Biochemist: The target is a PadR family transcriptional regulator from Actinoplanes: MLCVDTTQLLKGVLDLAVLAALRDEDGYGYDILRRLRAAGLQDVGDASVYGTLRRLFTGGFLNTYVVPSDEGPHRKYYALNAAGRAELDRNGKTWREFASTMNDLLGDRGIV

The starting minibinder is: SIINMLRELLKSSNFSKEMISDMLYDIIYELKKEGLSPETVREFKKLIEKFIEENGIDEDDDEEVSETVKRAFKELLRKLIEILEAENQ

Structural biologist: All structures and binding effects here are inferred by computation, not measured.

Biochemist: What does Tyr29→Phe + Lys45→Met do to the binder?

Structural biologist: It is predicted to diminish binding, so the starting design remains our reference. Phe29 still lies against the target's Tyr28 and Arg75, but lacks the hydroxyl that hydrogen-bonds to Arg75. Binder position 45 makes no lasting contact either way. The lost bond may matter, but neither swap is tested alone.

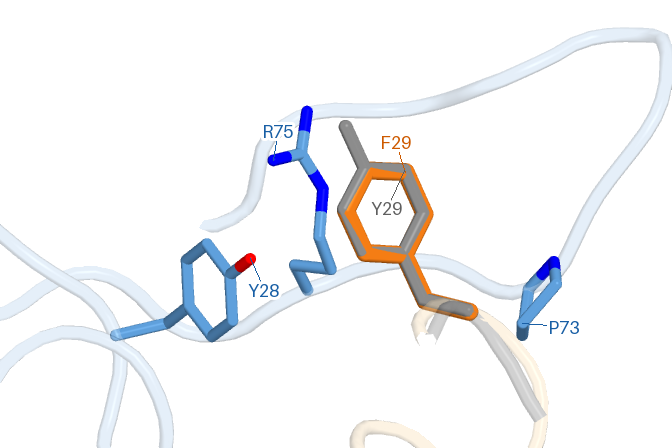
Tyr29→Phe, with the old side chain gray, the new one orange, and target Tyr28, Pro73 and Arg75 blue. These views use one predicted model apiece and draw its polar contacts as dashes; only those that persist from model to model count as bonds in the text.

Biochemist: What about Thr68→Glu?

Structural biologist: Predicted binding is about the same, and the reference stays. This position in the binder's fourth helix engages the target with neither side chain.

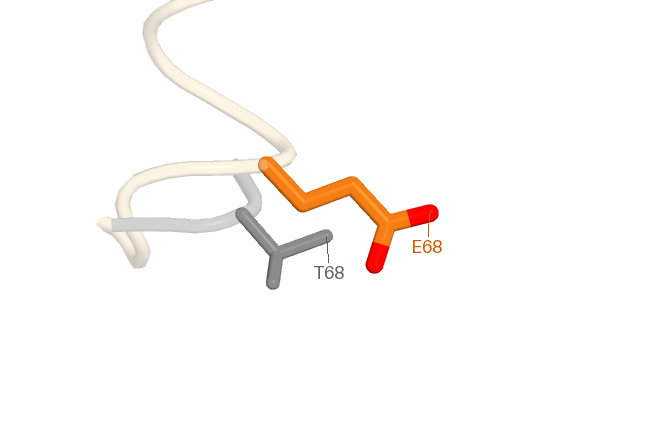
Thr68→Glu, with no target residue near enough to draw.

Biochemist: And Phe15→Met + Met19→Ile + Glu30→Asp?

Structural biologist: That variant is predicted to bind worse. Met15 gains contact with target Ala47, and Asp30 preserves the glutamate's interactions with target Tyr28, Tyr30 and Arg34. But where Met19 nestles against target Ala47, Tyr50 and Gly51, isoleucine only skims the surface. Its shorter, branched shape is a plausible cause, though the other swaps could contribute.

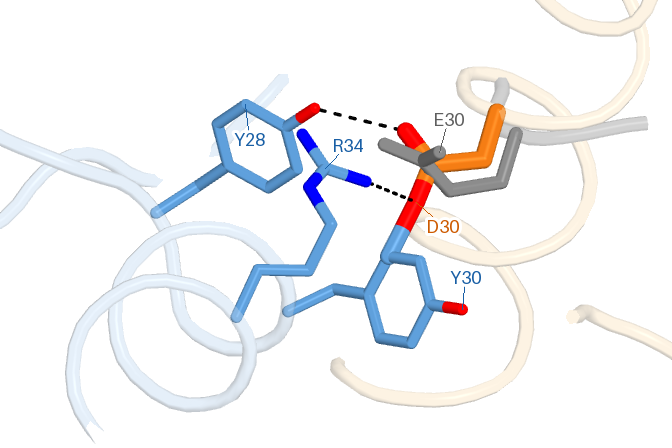
Glu30→Asp beside target Tyr28, Tyr30 and Arg34.

Biochemist: How does Glu8→Ser fare?

Structural biologist: It is predicted to boost binding, and this variant becomes the reference. Either residue, on the binder's first helix, only brushes target Asp46, but neighbouring binder Leu9 now rests on target Ala47. Removing a negative charge near the aspartate probably eases repulsion.

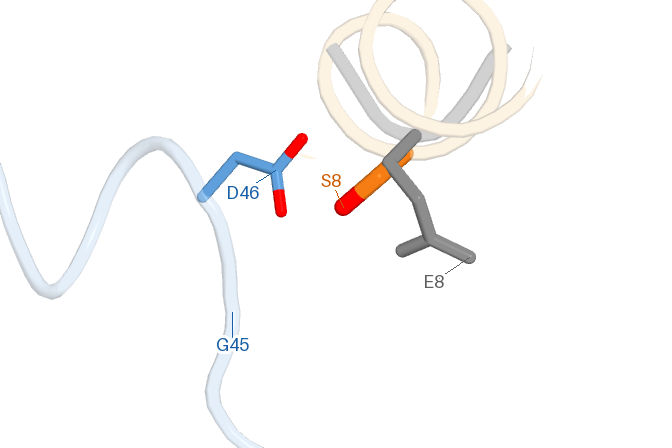
Glu8→Ser near target Gly45 and Asp46.

Biochemist: What happens with Tyr29→Gln + Glu30→Val?

Structural biologist: The variant is predicted to bind worse, and its pose shifts. Gln29 gives up target Tyr28 and Arg75 for a glancing contact with Glu71. Val30 loses the glutamate's hold on the target, including the hydrogen bond to Tyr28 and salt bridge to Arg34. This stretch of the second helix may help set the binder's orientation.

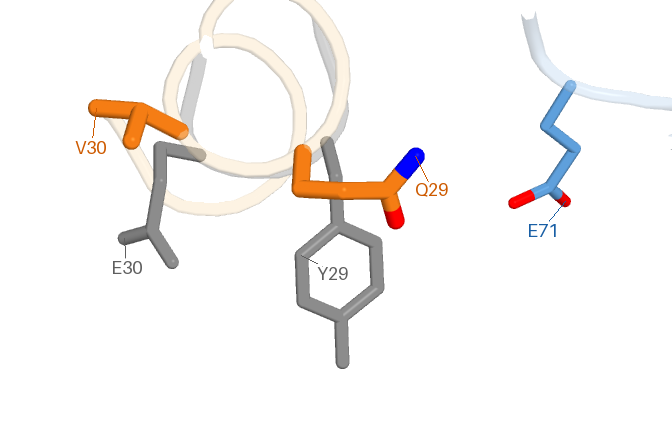
Tyr29→Gln + Glu30→Val near target Glu71, with the old binder overlaid on the new pose.

Biochemist: And Met5→Phe + Tyr29→Phe?

Structural biologist: Together they are predicted to boost binding, and both enter the reference. Phe5 keeps methionine's contacts with target Tyr30, Asp46 and Tyr50 and also reaches Leu33, while binder Ser8 gains a hydrogen bond to target Asp46. Phe29 again keeps its packing without the bond to target Arg75. I suspect the ring at position 5 fills a largely hydrophobic patch better, but its effect isn't isolated.

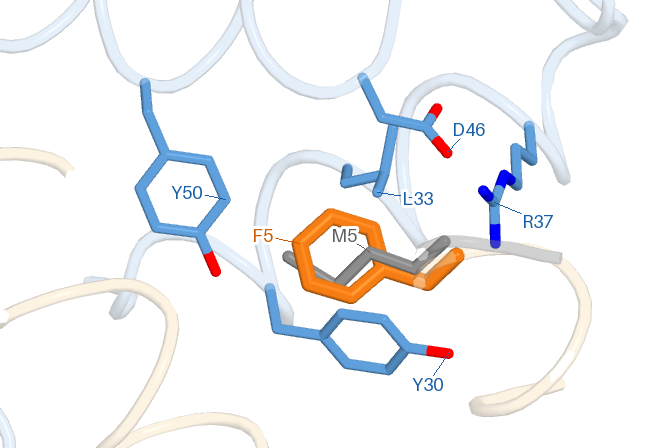
Met5→Phe among target Tyr30, Leu33, Arg37, Asp46 and Tyr50.

Biochemist: What does Ile48→Val do?

Structural biologist: It leaves predicted binding essentially unchanged and isn't kept. The swap trims a side chain in the third helix that has no persistent target contact before or after.

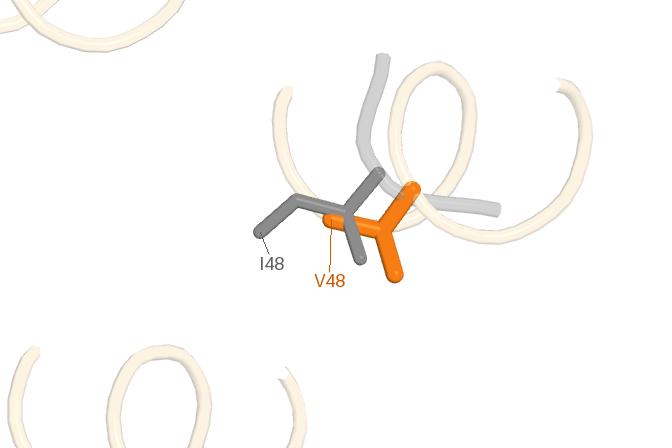
Ile48→Val, with no target residue close enough to show.

Biochemist: How about Ser1→Asp + Phe15→Met + Tyr25→Gln?

Structural biologist: These swaps are predicted to diminish binding. Binder Tyr25 leans on target Pro73, whereas glutamine only grazes Pro73 and His74. Aromatic rings pair well with proline, so that loss could be responsible. However, Met15 also drops a faint contact with target Ala47, and Asp1 adds a charge while staying at the fringe of target Tyr30.

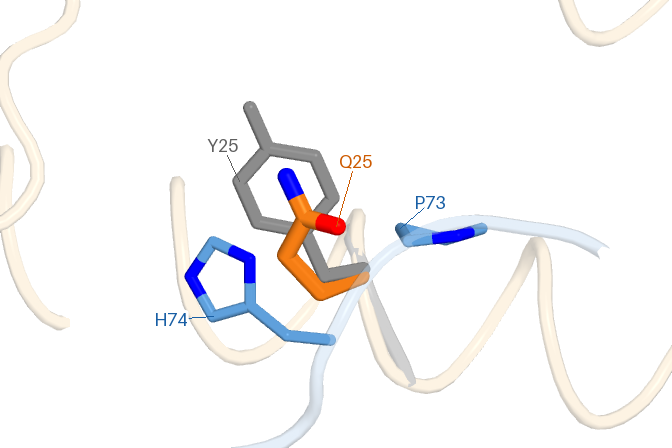
Tyr25→Gln beside target Pro73 and His74.

Biochemist: And Leu9→Met + Met23→Phe + Glu30→Ser?

Structural biologist: This variant is predicted to bind far worse. Met9 and Phe23 keep their old partners and each reach target Asp46. Ser30 still touches target Tyr30, but loses the bonds to Tyr28 and Arg34. Packing also slips between binder Ser8 and target Asp46, and between binder Met19 and target Gly51. The missing carboxylate is my main suspect.

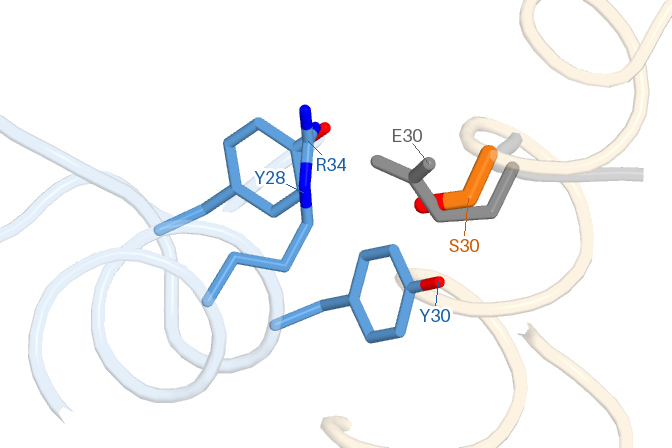
Glu30→Ser with target Tyr28, Tyr30 and Arg34.

Biochemist: What comes of Ile28→Leu + Leu36→Thr + Lys45→Met?

Structural biologist: Binding is predicted to stay level, so the reference stands. Leucine replaces isoleucine against target Pro73, a like-for-like hydrophobic contact. Met45 comes just within reach of that proline, and binder loop position 36 stays out of the interface.

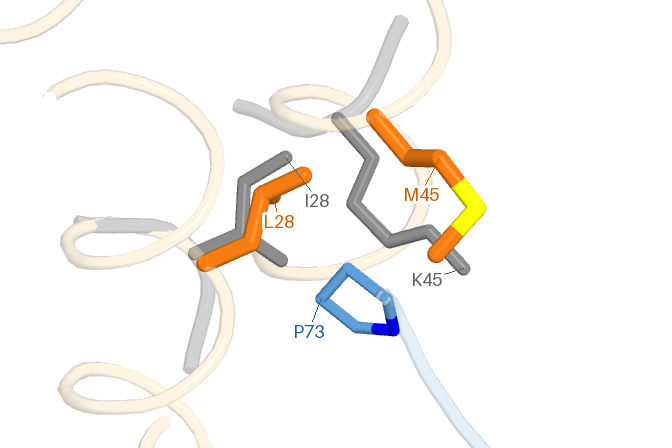
Ile28→Leu + Lys45→Met around target Pro73.

Biochemist: What about Ser12→Val + Glu30→Gln?

Structural biologist: The pair is predicted to diminish binding sharply. Val12 makes fuller contact with target Ala47, yet binder Ser8 and Met19 again lose some packing. Gln30 retains the hydrogen bond to target Tyr28 but, being neutral, cannot form the salt bridge with Arg34. That suggests the charge matters, although the valine may share the blame.

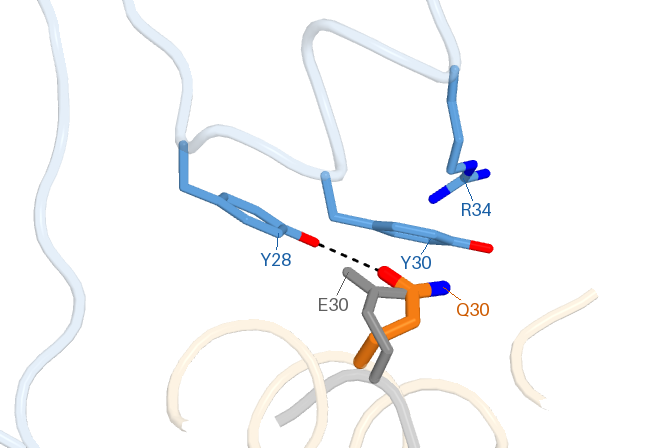
Glu30→Gln next to target Tyr28, Tyr30 and Arg34.

Biochemist: And Ser1→Tyr + Lys32→Asn?

Structural biologist: That variant is predicted to bind much worse. Binder Lys32 hydrogen-bonds to the backbone of target Glu71, and the shorter asparagine loses that link. Position 1 only brushes target Tyr30 with either residue. Lysine's reach may be important, though these contacts don't fully explain so large a drop.

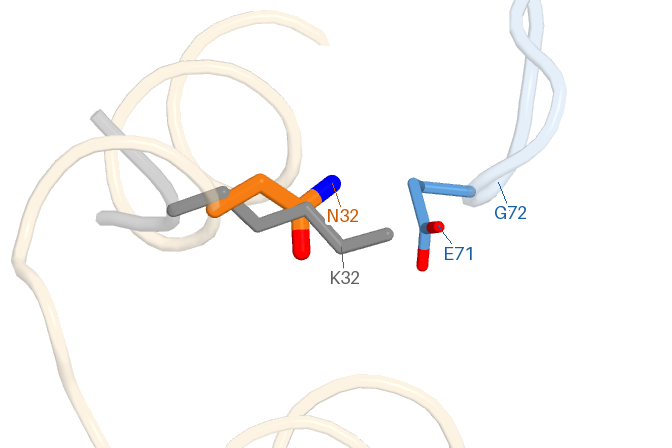
Lys32→Asn near target Glu71 and Gly72.

Biochemist: How does Ile2→Val + Glu18→Asp + Glu30→Arg turn out?

Structural biologist: It is predicted to bind far worse, and its placement is too uncertain to read new contacts. In the reference, Ile2 touches target Tyr30, while Glu18 and Glu30 pair with target Lys76 and Arg34 respectively. Arg30 would bring a positive charge up to Arg34, so repulsion is a reasonable guess.

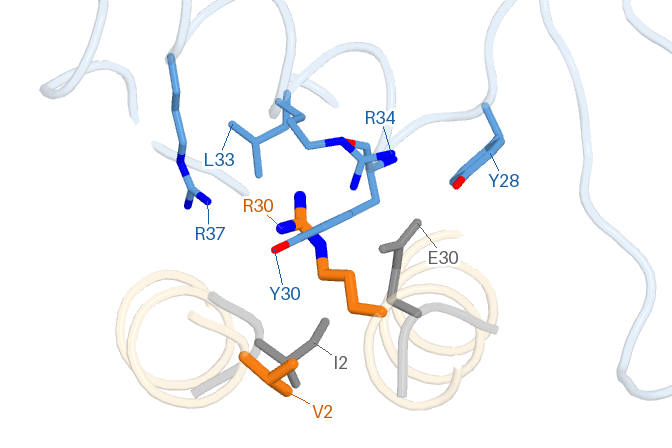
Glu30→Arg + Ile2→Val overlaid on the earlier pose, with target Tyr28, Tyr30, Leu33, Arg34 and Arg37.

Biochemist: What about Glu18→Ser + Ile28→Leu + Glu34→Asp?

Structural biologist: This variant is predicted to bind better and becomes the reference. Ser18 trades the salt bridge with target Lys76 for a hydrogen bond and close contact with target Arg54. Lys76 now bonds to the backbone of binder Glu59, while losing its packing against binder Asp22. Leu28 stays on target Pro73, and binder position 34 remains unengaged. The rearrangement around position 18 seems the likeliest source of the gain, but the swaps come together.

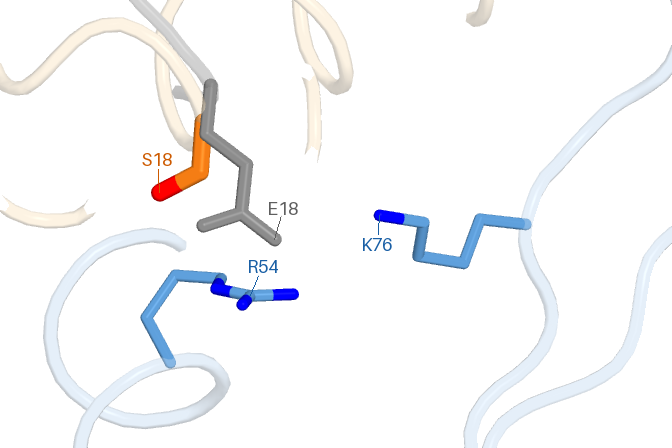
Glu18→Ser with target Arg54 and Lys76.

Biochemist: And Ile2→Lys + Leu28→Phe?

Structural biologist: Predicted binding hardly moves, and neither is kept. Lys2 still lies along target Tyr30, presumably using its hydrocarbon stem, and Phe28 still covers target Pro73. A new salt bridge from binder Asp60 to target Lys76 brings no evident net benefit.

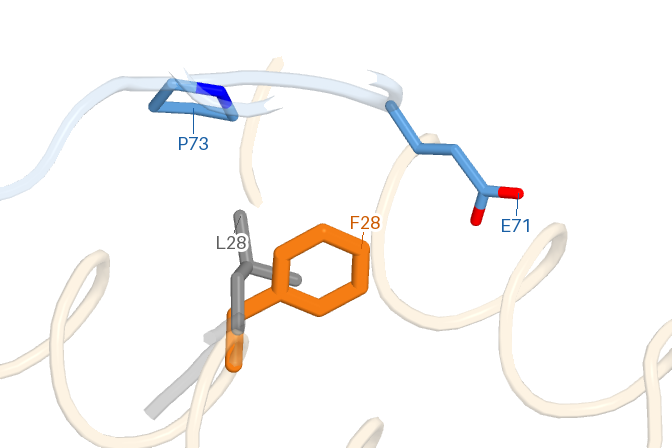
Leu28→Phe beside target Glu71 and Pro73.

Biochemist: What does Ser1→Pro + Ser18→Val do?

Structural biologist: The variant is predicted to bind about as well as the reference, which stays. Pro1 loses a backbone hydrogen bond to target Tyr30, and Val18 touches target Arg54 without bonding to it. Those bonds may be dispensable, or offset by new contacts from binder Asp22 and Asp60 to target Lys76.

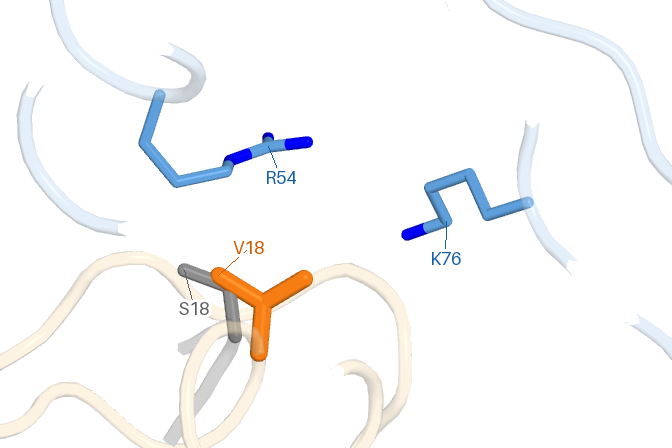
Ser18→Val near target Arg54 and Lys76.

Biochemist: And Met19→Gln?

Structural biologist: It is predicted to diminish binding. Glutamine keeps contact with target Tyr50 and hydrogen-bonds to the backbone of Ala47, but loses methionine's snug fit over Ala47 and Gly51. As with isoleucine earlier, the result suggests this spot prefers a long, flexible, nonpolar side chain. A hydrogen bond may not repay the cost of taking an amide out of water.

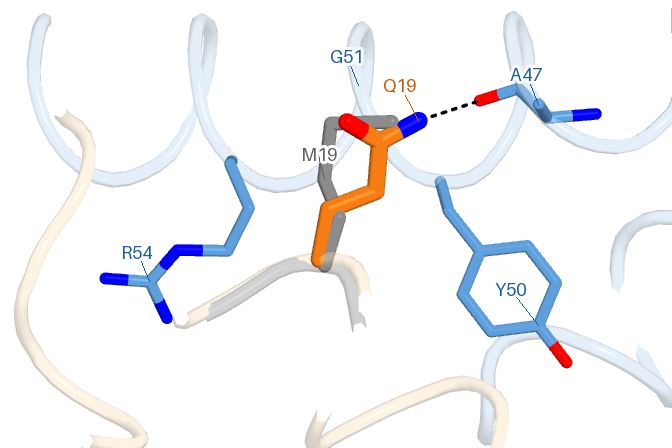
Met19→Gln among target Ala47, Tyr50, Gly51 and Arg54.

Biochemist: Which design comes out best overall?

Structural biologist: The one carrying Met5→Phe + Glu8→Ser + Glu18→Ser + Ile28→Leu + Tyr29→Phe + Glu34→Asp, which is predicted to bind far better than the start. Its sequence is: SIINFLRSLLKSSNFSKSMISDMLYDILFELKKDGLSPETVREFKKLIEKFIEENGIDEDDDEEVSETVKRAFKELLRKLIEILEAENQ

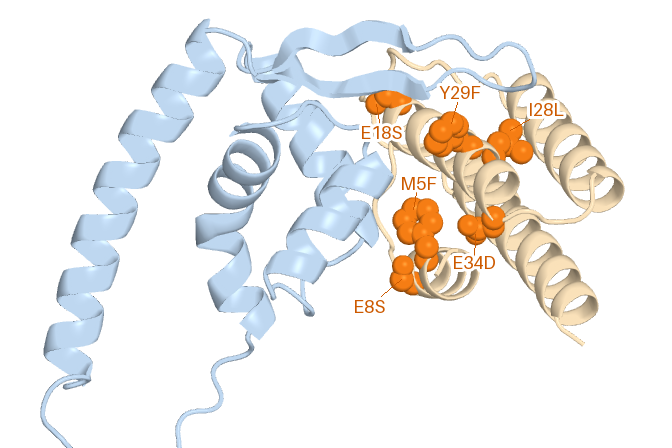
The final complex, with the target pale blue, the binder pale orange and side chains that differ from the start as orange spheres.

Biochemist: So what does this target want from a binder?

Structural biologist: The predictions favor a hydrophobic centre built from the binder's first two helices. Phe5 sits among target Tyr30, Leu33 and Tyr50, while binder Leu9, Met19 and Met23 cover the region around target Ala47. They also favor rings at binder positions 25 and 29, the former against target Pro73 and the latter against target Tyr28 and Arg75. Binder position 28 accepts several hydrophobic shapes.

Around that centre, they favor binder Glu30 facing target Arg34, Lys32 reaching the backbone of target Glu71, and small neutral residues at positions 8 and 18. Binder Asp22, Asp26 and Asp62 supply further polar contacts, to target Lys76, Tyr50 and Arg54 respectively, though no swap tests them.

Above all, the predictions argue against removing or reversing the negative charge at binder position 30: every such variant fares worse, although each carries other swaps too. They also discourage glutamate beside target Asp46 and a polar or branched replacement for binder Met19. The swaps tried alone in the third and fourth helices offer no predicted gain.